# A nanobody against a helix-turn-helix regulator from Entomospira

The target is a helix-turn-helix transcriptional regulator from Entomospira, or possibly one domain of it.

Target sequence: MQTIGQRVRLARKHFGWTQHQAAEHLGVKQNMLSRYEREEHHIPDPIKVKLHALGINLTWLLTGEGEMLLPPPAHTPLQDVQQIRRELLSLQLTLEKTQADQQAMQIMLQRMKNIIFK

Starting nanobody, numbered sequentially along the chain: QVQLQESGGGLVQAGGSLRLSCAASGSIYFIYLMGWYRQAPGKEREFVATIAYTGLIAYADSVKGRFTISRDNAKNTVYLQMNSLKPEDTAVYYCAVFALLRGSSGTGYNYWGQGTQVTVSS

Predicted complex (target, then binder):
């Protein structure tokens, strides 16, 4: 059975961190992180909160049960609709500009025809 | 399966600024953490800055106040704005992400870029 410290080490290694890098990221001294991993000191709650914000499942960290990583946040349909709406508005503005340019060219062509055939 | 494309490196005088970008592409389902690391000649690779999907940001002490990390989740892109550059910032800068691939069983993996050279002349 893994200890809490061994699961901290596993999480650190999954992020690809040395003890020094993890300690710097978590705002602790490297020797304190080493002590957490060796079960020589309990992990403070603020450090657990930071691990949670990185995506670590605290139930897994504390008990060994479940998955190490929290599931990704759910994607909402409203966020998709808002992105599509922005893209449609951009296309509409582009179309309106193109139509205006075409009308200007048609007016210019008619003016030239009037000059030539007058 | 995953490619990281870094850009924005180069040569700059001390006191100058550079902006690094890194776009992640491939069979990515979700990115938990994006970050920048650097390695100067003869030194170990060191942490520079990271940004988690929750918005948690961390900086190395040596760059706090000078560097700013941000991410654009829609583009799977992380940025590093580097201001007030010093010769000590000279290094190869690596982008890294910790991500889930499509079809994975919930195991995350690290992916690294090839690195971009940043050189700060005095």
């Amino acid at each position: 059975m893994q200890t809490i410290g061994q699961r901290v080490r596993l999480a650190r290694k999954h992020f690809g961190w040395t003890q020094h890098q993890a300690a710097e990221h978590l705002g602790v001294k490297q020797n304190m992180l080493s002590r957490y991993e060796r079960e020589e000191h309990h992990i403070p709650d603020p450090i657990k909160v930071k691990l949670h914000a990185l995506g670590i499942n605290l139930t897994w960290l504390l008990t060994g049960e479940g998955e190490m990583l929290l599931p990704p946040p759910a994607h909402t349909p409203l966020q998709d609709v808002q992105q599509i709406r922005r893209e449609l508005l951009s296309l509409q503005l582009t179309l309106e500009k193109t139509q205006a340019d075409q009308q200007a060219m048609q007016i210019m062509l008619q003016r030239m025809k009037n000059i030539i055939f007058k | 399966q995953v490619q990281l494309q870094e850009s924005g490196g180069g040569l700059v005088q001390a006191g100058g600024s550079l902006r690094l970008s890194c776009a992640a592409s491939g069979s990515i389902y979700f990115i938990y953490l994006m970050g920048w690391y650097r390695q100067a000649p003869g030194k170990e690779r060191e942490f520079v800055a990271t940004i988690a999907y929750t918005g948690l940001i961390a900086y190395a002490d040596s760059v706090k106040g000078r560097f700013t990390i941000s991410r654009d989740n829609a583009k799977n892109t992380v940025y590093l704005q580097m201001n007030s550059l010093k010769p000590e910032d000279t290094a190869v800068y690596y982008c890294a992400v910790f991500a889930l691939l499509r079809g994975s069983s919930g195991t995350g993996y690290n992916y690294w870029g090839q690195g971009t050279q940043v050189t700060v002349s005095s």

Every structure and every effect on binding described here comes from computation, not experiment.

## Aromatic residues of CDR1 and CDR3

The first mutant has glutamine in place of the binder's Tyr32, a CDR1 residue that rests against target Gly55 and Leu69 and hydrogen-bonds to the backbone of Leu70. With this edit, predicted affinity falls sharply. No reliable binding arrangement emerges. Glutamine can form hydrogen bonds but probably cannot replace the broad ring.

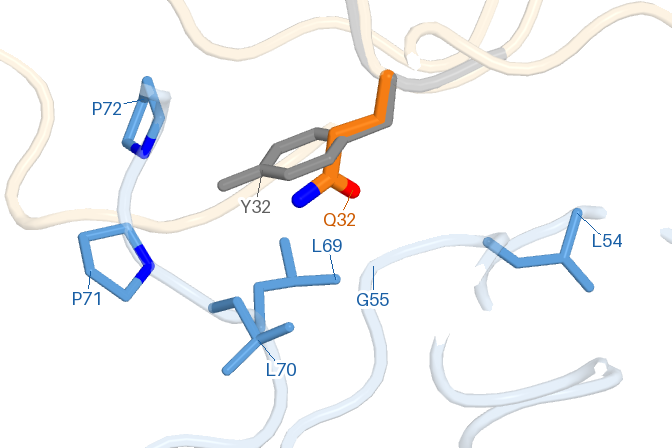
Glutamine (orange) in place of Tyr32 (gray), overlaid on the earlier pose, with target Gly55, Leu69 and Leu70 (blue). In every panel, a dashed line is a polar contact in that particular model; a bond that most other predictions lack is treated as absent in the text.

The next puts tryptophan in place of Phe98, which extends from CDR3 to target His14, Phe15 and Leu69. Modelled binding drops steeply. Tryptophan keeps the first two contacts and adds a hydrogen bond to the Phe15 backbone, but loses Leu69, suggesting that the larger ring fits poorly.

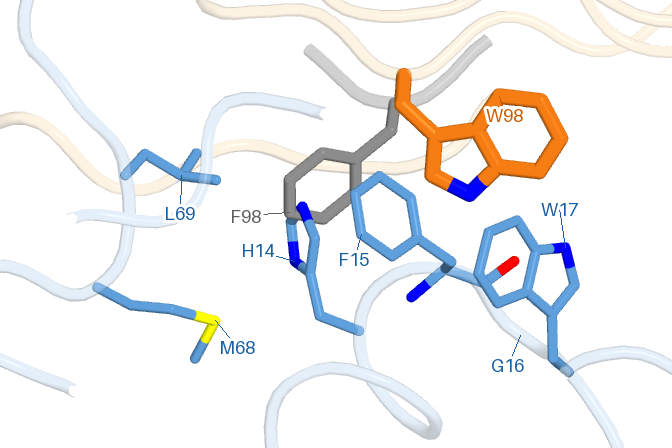
Tryptophan in place of Phe98, with target His14, Phe15 and Leu69.

Serine in place of Tyr32 again alters the partner of target Gly55, Leu69 and Leu70. The binder is now expected to engage the target far less readily, and its placement is uncertain. Serine retains a hydroxyl, but presumably lacks both the reach and the surface of tyrosine.

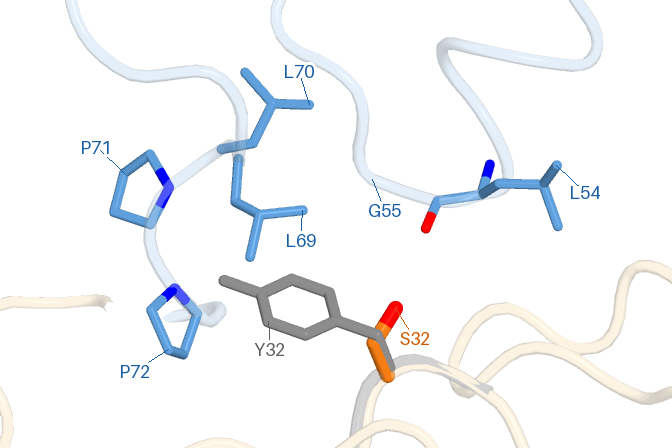
Serine in place of Tyr32, overlaid on the earlier pose, with target Gly55, Leu69 and Leu70.

## The CDR2 face

Asparagine goes in place of Thr54, which lies against target Ala53 and hydrogen-bonds to its backbone. All told, this mutant is predicted to bind much more weakly. It yields no dependable complex, so one can only infer that threonine's short, branched shape sets its hydroxyl where an amide cannot go.

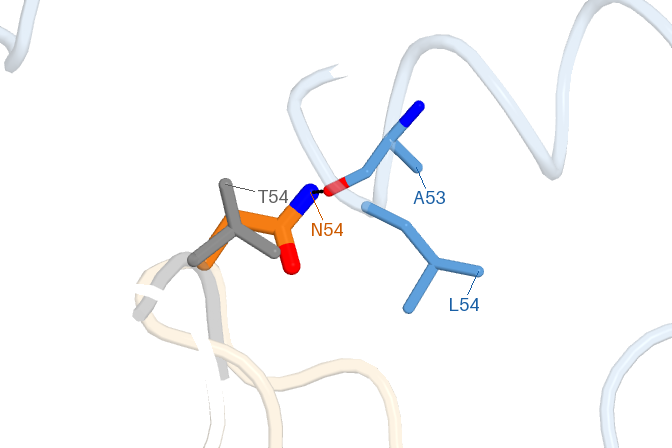
Asparagine in place of Thr54, with target Ala53 and Leu54.

Aspartate in place of Leu56 alters a side chain touching target Lys50, Ala53 and Leu54. Computed affinity stays about where it was, and the edit is not kept. Aspartate touches only Ala53 and forms no salt bridge with Lys50. Leucine's extra contacts apparently contribute little.

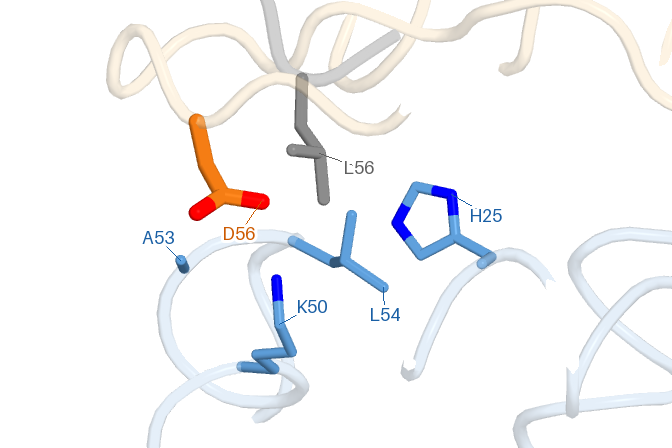
Aspartate in place of Leu56, with target Lys50, Ala53 and Leu54.

Serine is tried in place of the binder's Thr50, which both leans on and hydrogen-bonds to target His25. Binding rises in the model, and this mutant becomes the current lead. Serine keeps the hydrogen bond while giving up the packing. Removing a methyl group may ease the fit, although the contacts alone do not explain the gain.

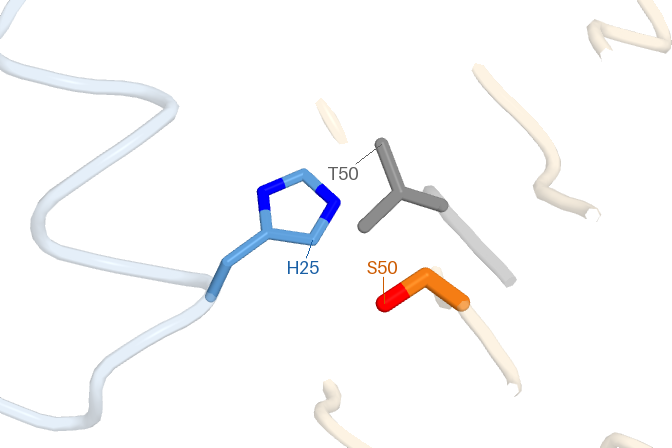
Serine in place of Thr50, with target His25.

## Around target Phe15, His25 and Ala53

On the Ser50 lead, tryptophan goes in place of Asn110, a CDR3 residue hydrogen-bonded to the backbone of target His14 and Phe15. The binder now takes up the target less readily, by prediction. Tryptophan keeps the Phe15 bond and reaches target Trp17, but loses the His14 bond. The binder's Tyr37 trades its hydrogen bond to Trp17 for contact with His25, Leu33 leaves Phe15, and Ser50 loses its bond to His25. The bulky ring seems to shift the wider interface.

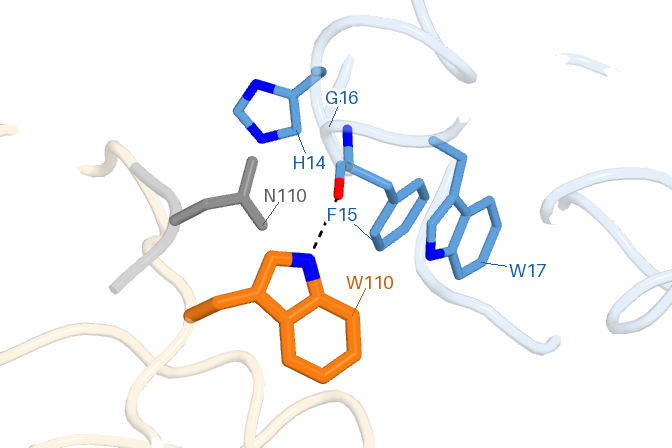
Tryptophan in place of Asn110, with target His14, Phe15 and Trp17.

Glutamate in place of Phe98 sets a charge where the ring meets target His14, Phe15 and Leu69. Overall, the mutant is computed to bind far more weakly. Glutamate still touches His14 and Phe15 and hydrogen-bonds to the former, but Leu69 is lost, as is the bond from the binder's Asn110 to His14. One polar bond probably cannot repay the loss of a well-fitted nonpolar surface.

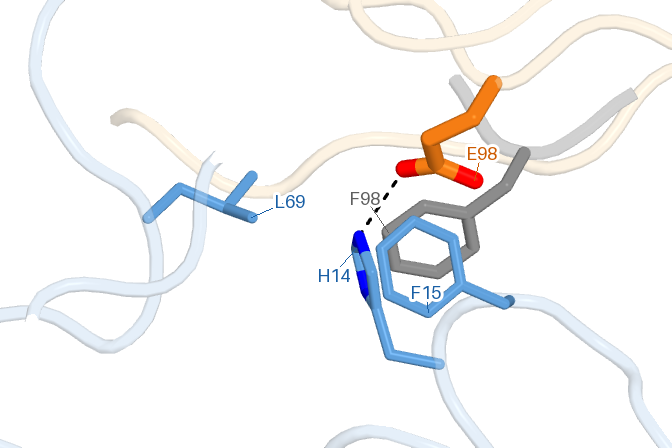
Glutamate in place of Phe98, with target His14, Phe15 and Leu69.

Arginine in place of Ser50 lengthens a residue whose sole contact is a hydrogen bond to target His25. With this edit, predicted affinity rises, and the mutant becomes the current lead. Arginine hydrogen-bonds to both the side chain and backbone of His25 and lies against His25 and Leu54. Its flexible stem and multiple donors apparently outweigh losses elsewhere: the binder's Tyr37 and Asn110 give up bonds to Trp17 and His14, respectively, and Leu56 leaves target Leu54.

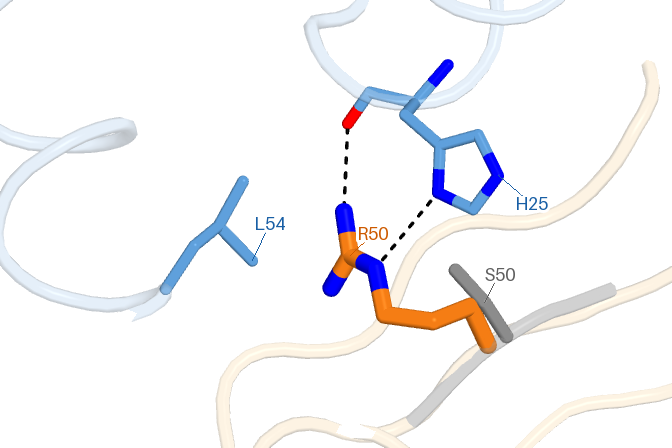
Arginine in place of Ser50, with target His25 and Leu54.

With Arg50 carried forward, phenylalanine is tried in place of Thr54, the hydrogen-bond partner of the target's Ala53 backbone. Modelled binding drops heavily, and no trustworthy pose is found. The ring cannot supply that bond and may be too large. Taken with asparagine, this suggests a need for both a compact shape and a hydroxyl.

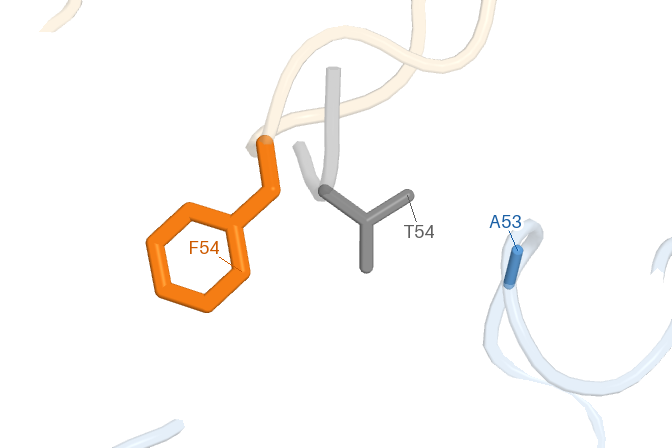
Phenylalanine in place of Thr54, overlaid on the earlier pose, with target Ala53.

## CDR3 beside target His14

Alanine goes in place of the binder's Gly108, whose backbone hydrogen-bonds to target His14. The binder is expected to hold the target much as before, so glycine stays. The bond survives, as a main-chain interaction can, and the binder's Tyr37 regains its bond to Trp17. There seems to be room for a methyl group but little benefit from it.

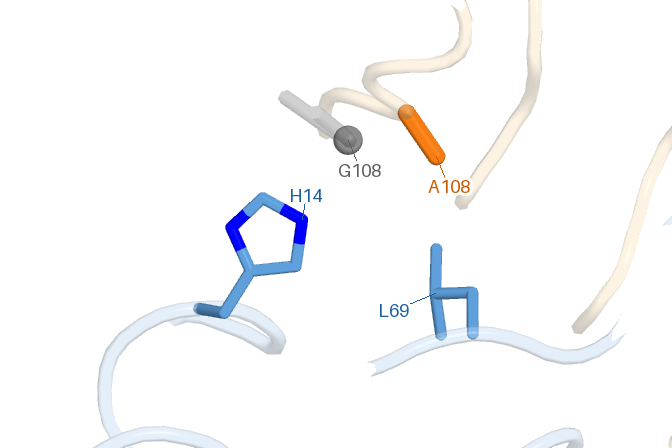
Alanine in place of Gly108, with target His14 and Leu69.

Asparagine in place of Gly108 puts a larger, polar group at the same link to target His14. On balance, this mutant is predicted to bind no differently and is set aside. Asn108 makes no lasting contact, but neighbouring Tyr109 settles against target His14 and Leu69, and Tyr37 again bonds to Trp17. These contacts may compensate for the missing link.

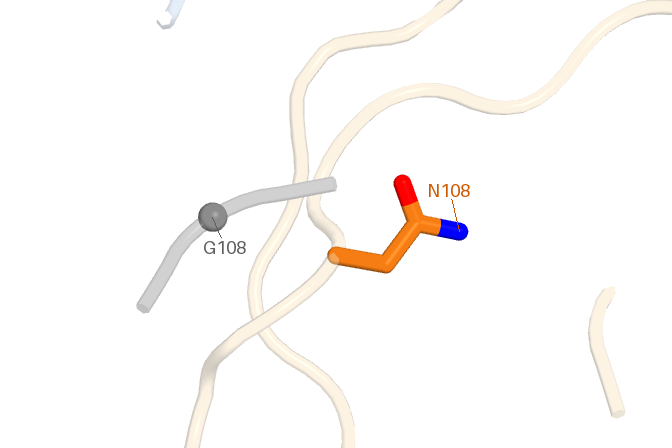
Asparagine in place of Gly108, with the earlier binder overlaid on the new pose and no target residue near enough to draw.

Leucine in place of Phe98 offers a smaller nonpolar group where the ring touches target His14, Phe15 and Leu69. Computed affinity falls a long way. Leucine reaches only Phe15, and the binder's Tyr32 slips off Gly55. Added contacts from the binder's Tyr37, Thr107 and Asn110 do not make up the difference. All three replacements for Phe98 lose Leu69, suggesting that phenylalanine's particular shape is needed to span this patch.

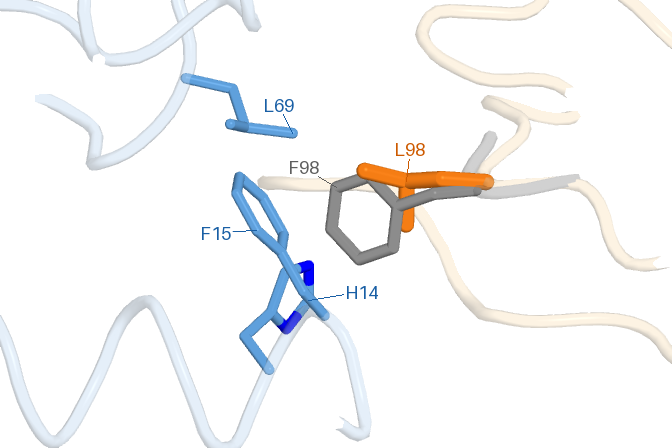
Leucine in place of Phe98, with target His14, Phe15 and Leu69.

## Across the three binding loops

In CDR1, serine is tried in place of Leu33, which nestles against target Phe15, Trp17 and Leu54. Binding drops markedly in the model. Serine keeps no stable contact, although the binder gains hydrogen bonds from the Ile28 backbone to Gln83 and from Tyr37 to Trp17. A small polar group likely leaves this hydrophobic cluster unfilled.

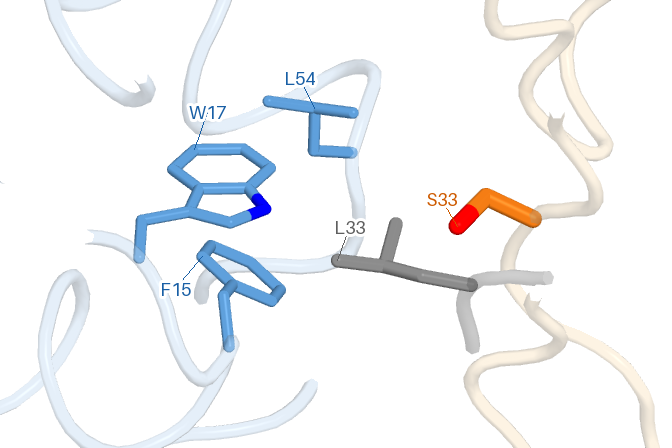
Serine in place of Leu33, with target Phe15, Trp17 and Leu54.

Arginine goes in place of Tyr29, a CDR1 residue lying against target Pro72. The binder is predicted to engage the target as before, and the lead is unchanged. Arginine also rests on Pro72, so its long stem can apparently stand in for the ring.

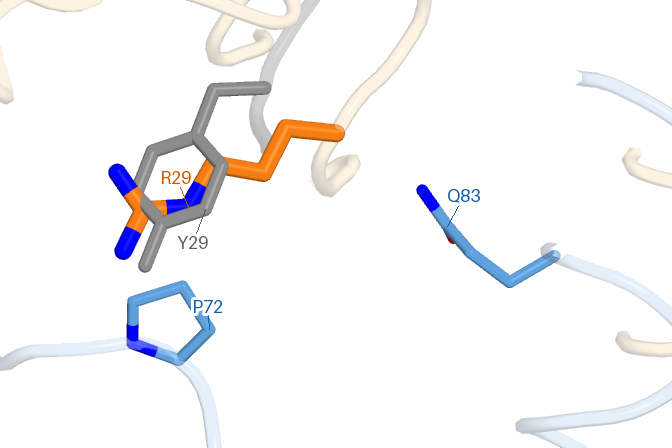
Arginine in place of Tyr29, with target Pro72 and Gln83.

Aspartate in place of Asn110 changes the CDR3 amide that, in the current lead, hydrogen-bonds to the target's Phe15 backbone. All told, the mutant is expected to bind far more weakly, with no convincing pose. The two side chains are similar in size, but aspartate cannot donate a hydrogen bond. If the partner is the backbone carbonyl, its negative charge would be repelled.

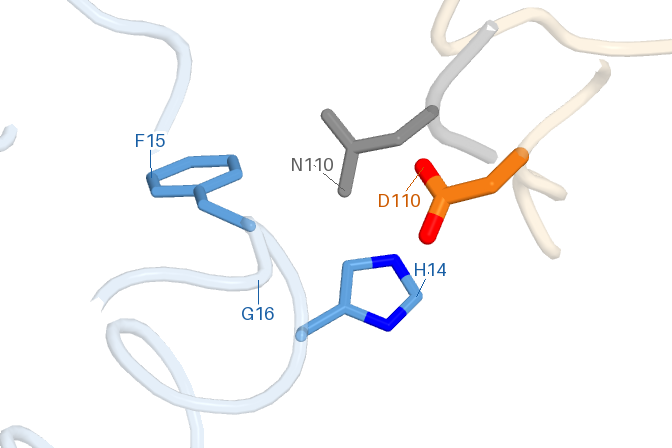
Aspartate in place of Asn110, with target His14, Phe15 and Gly16.

Tyrosine in place of Ala52 enlarges a CDR2 residue that touches target Leu54. With this edit, modelled affinity falls steeply. The binder finds no well-defined position, plausibly because a space suited to a methyl group cannot take a ring.

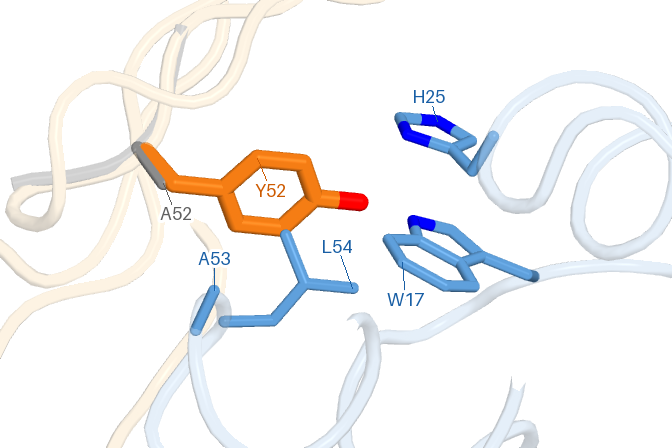
Tyrosine in place of Ala52, overlaid on the earlier pose, with target Trp17, His25, Ala53 and Leu54.

Tyrosine is tried in place of Arg50, which hydrogen-bonds to the side chain and backbone of target His25 and touches His25 and Leu54. Predicted binding drops sharply. Tyrosine preserves the packing and the backbone bond, but not the side-chain bond that threonine, serine and arginine all make. The binder's Leu33 leaves Trp17 and Ala58 leaves His25, while Tyr37 gains His25 and Leu56 regains target Leu54. The missing bond and the rigid ring may both contribute.

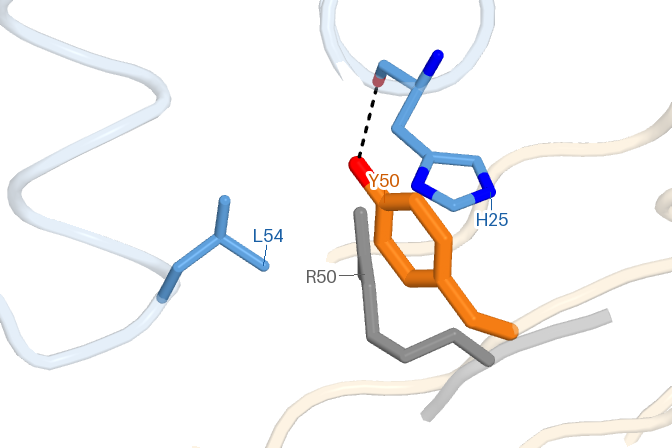
Tyrosine in place of Arg50, with target His25 and Leu54.

## The interface as a whole

The best design differs from the start only by arginine in place of Thr50, reached by way of serine. It is predicted to bind far more strongly than the starting nanobody, with a confidently modelled interface.

Final sequence: QVQLQESGGGLVQAGGSLRLSCAASGSIYFIYLMGWYRQAPGKEREFVARIAYTGLIAYADSVKGRFTISRDNAKNTVYLQMNSLKPEDTAVYYCAVFALLRGSSGTGYNYWGQGTQVTVSS

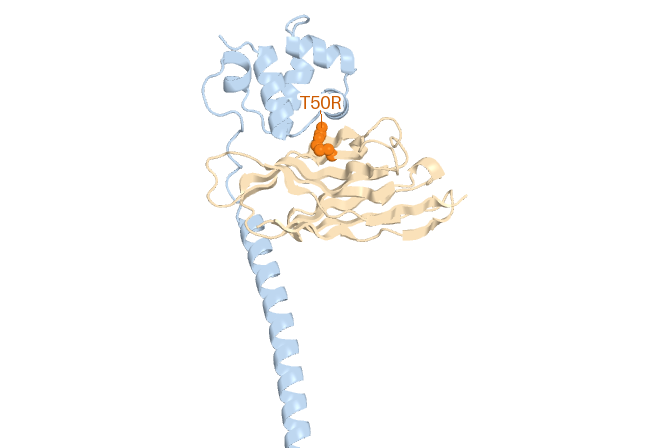
The final complex, with the target pale blue, the binder pale orange and the changed side chain, Arg50, as orange spheres.

The predictions favor a binder that covers the target's nonpolar patches with closely fitted side chains: Phe98 across His14, Phe15 and Leu69; Leu33 against Phe15, Trp17 and Leu54; and Tyr32 over Gly55 and Leu69. They also favor well-placed hydrogen bonds, from Tyr32, Thr54 and Asn110 to the target backbone, and from a long, flexible Arg50 to both parts of target His25. Binder positions 29, 56 and 108 tolerate the edits tried, without predicted gain.

In the binder, the predictions argue against large rings at 50, 52, 54 and 110, negative charge at 98 and 110, and polar replacements for Tyr32 or Leu33. Even conservative edits at 54 and 98 are disfavored, and a new hydrogen bond is a poor substitute for lost packing in the target's nonpolar patches.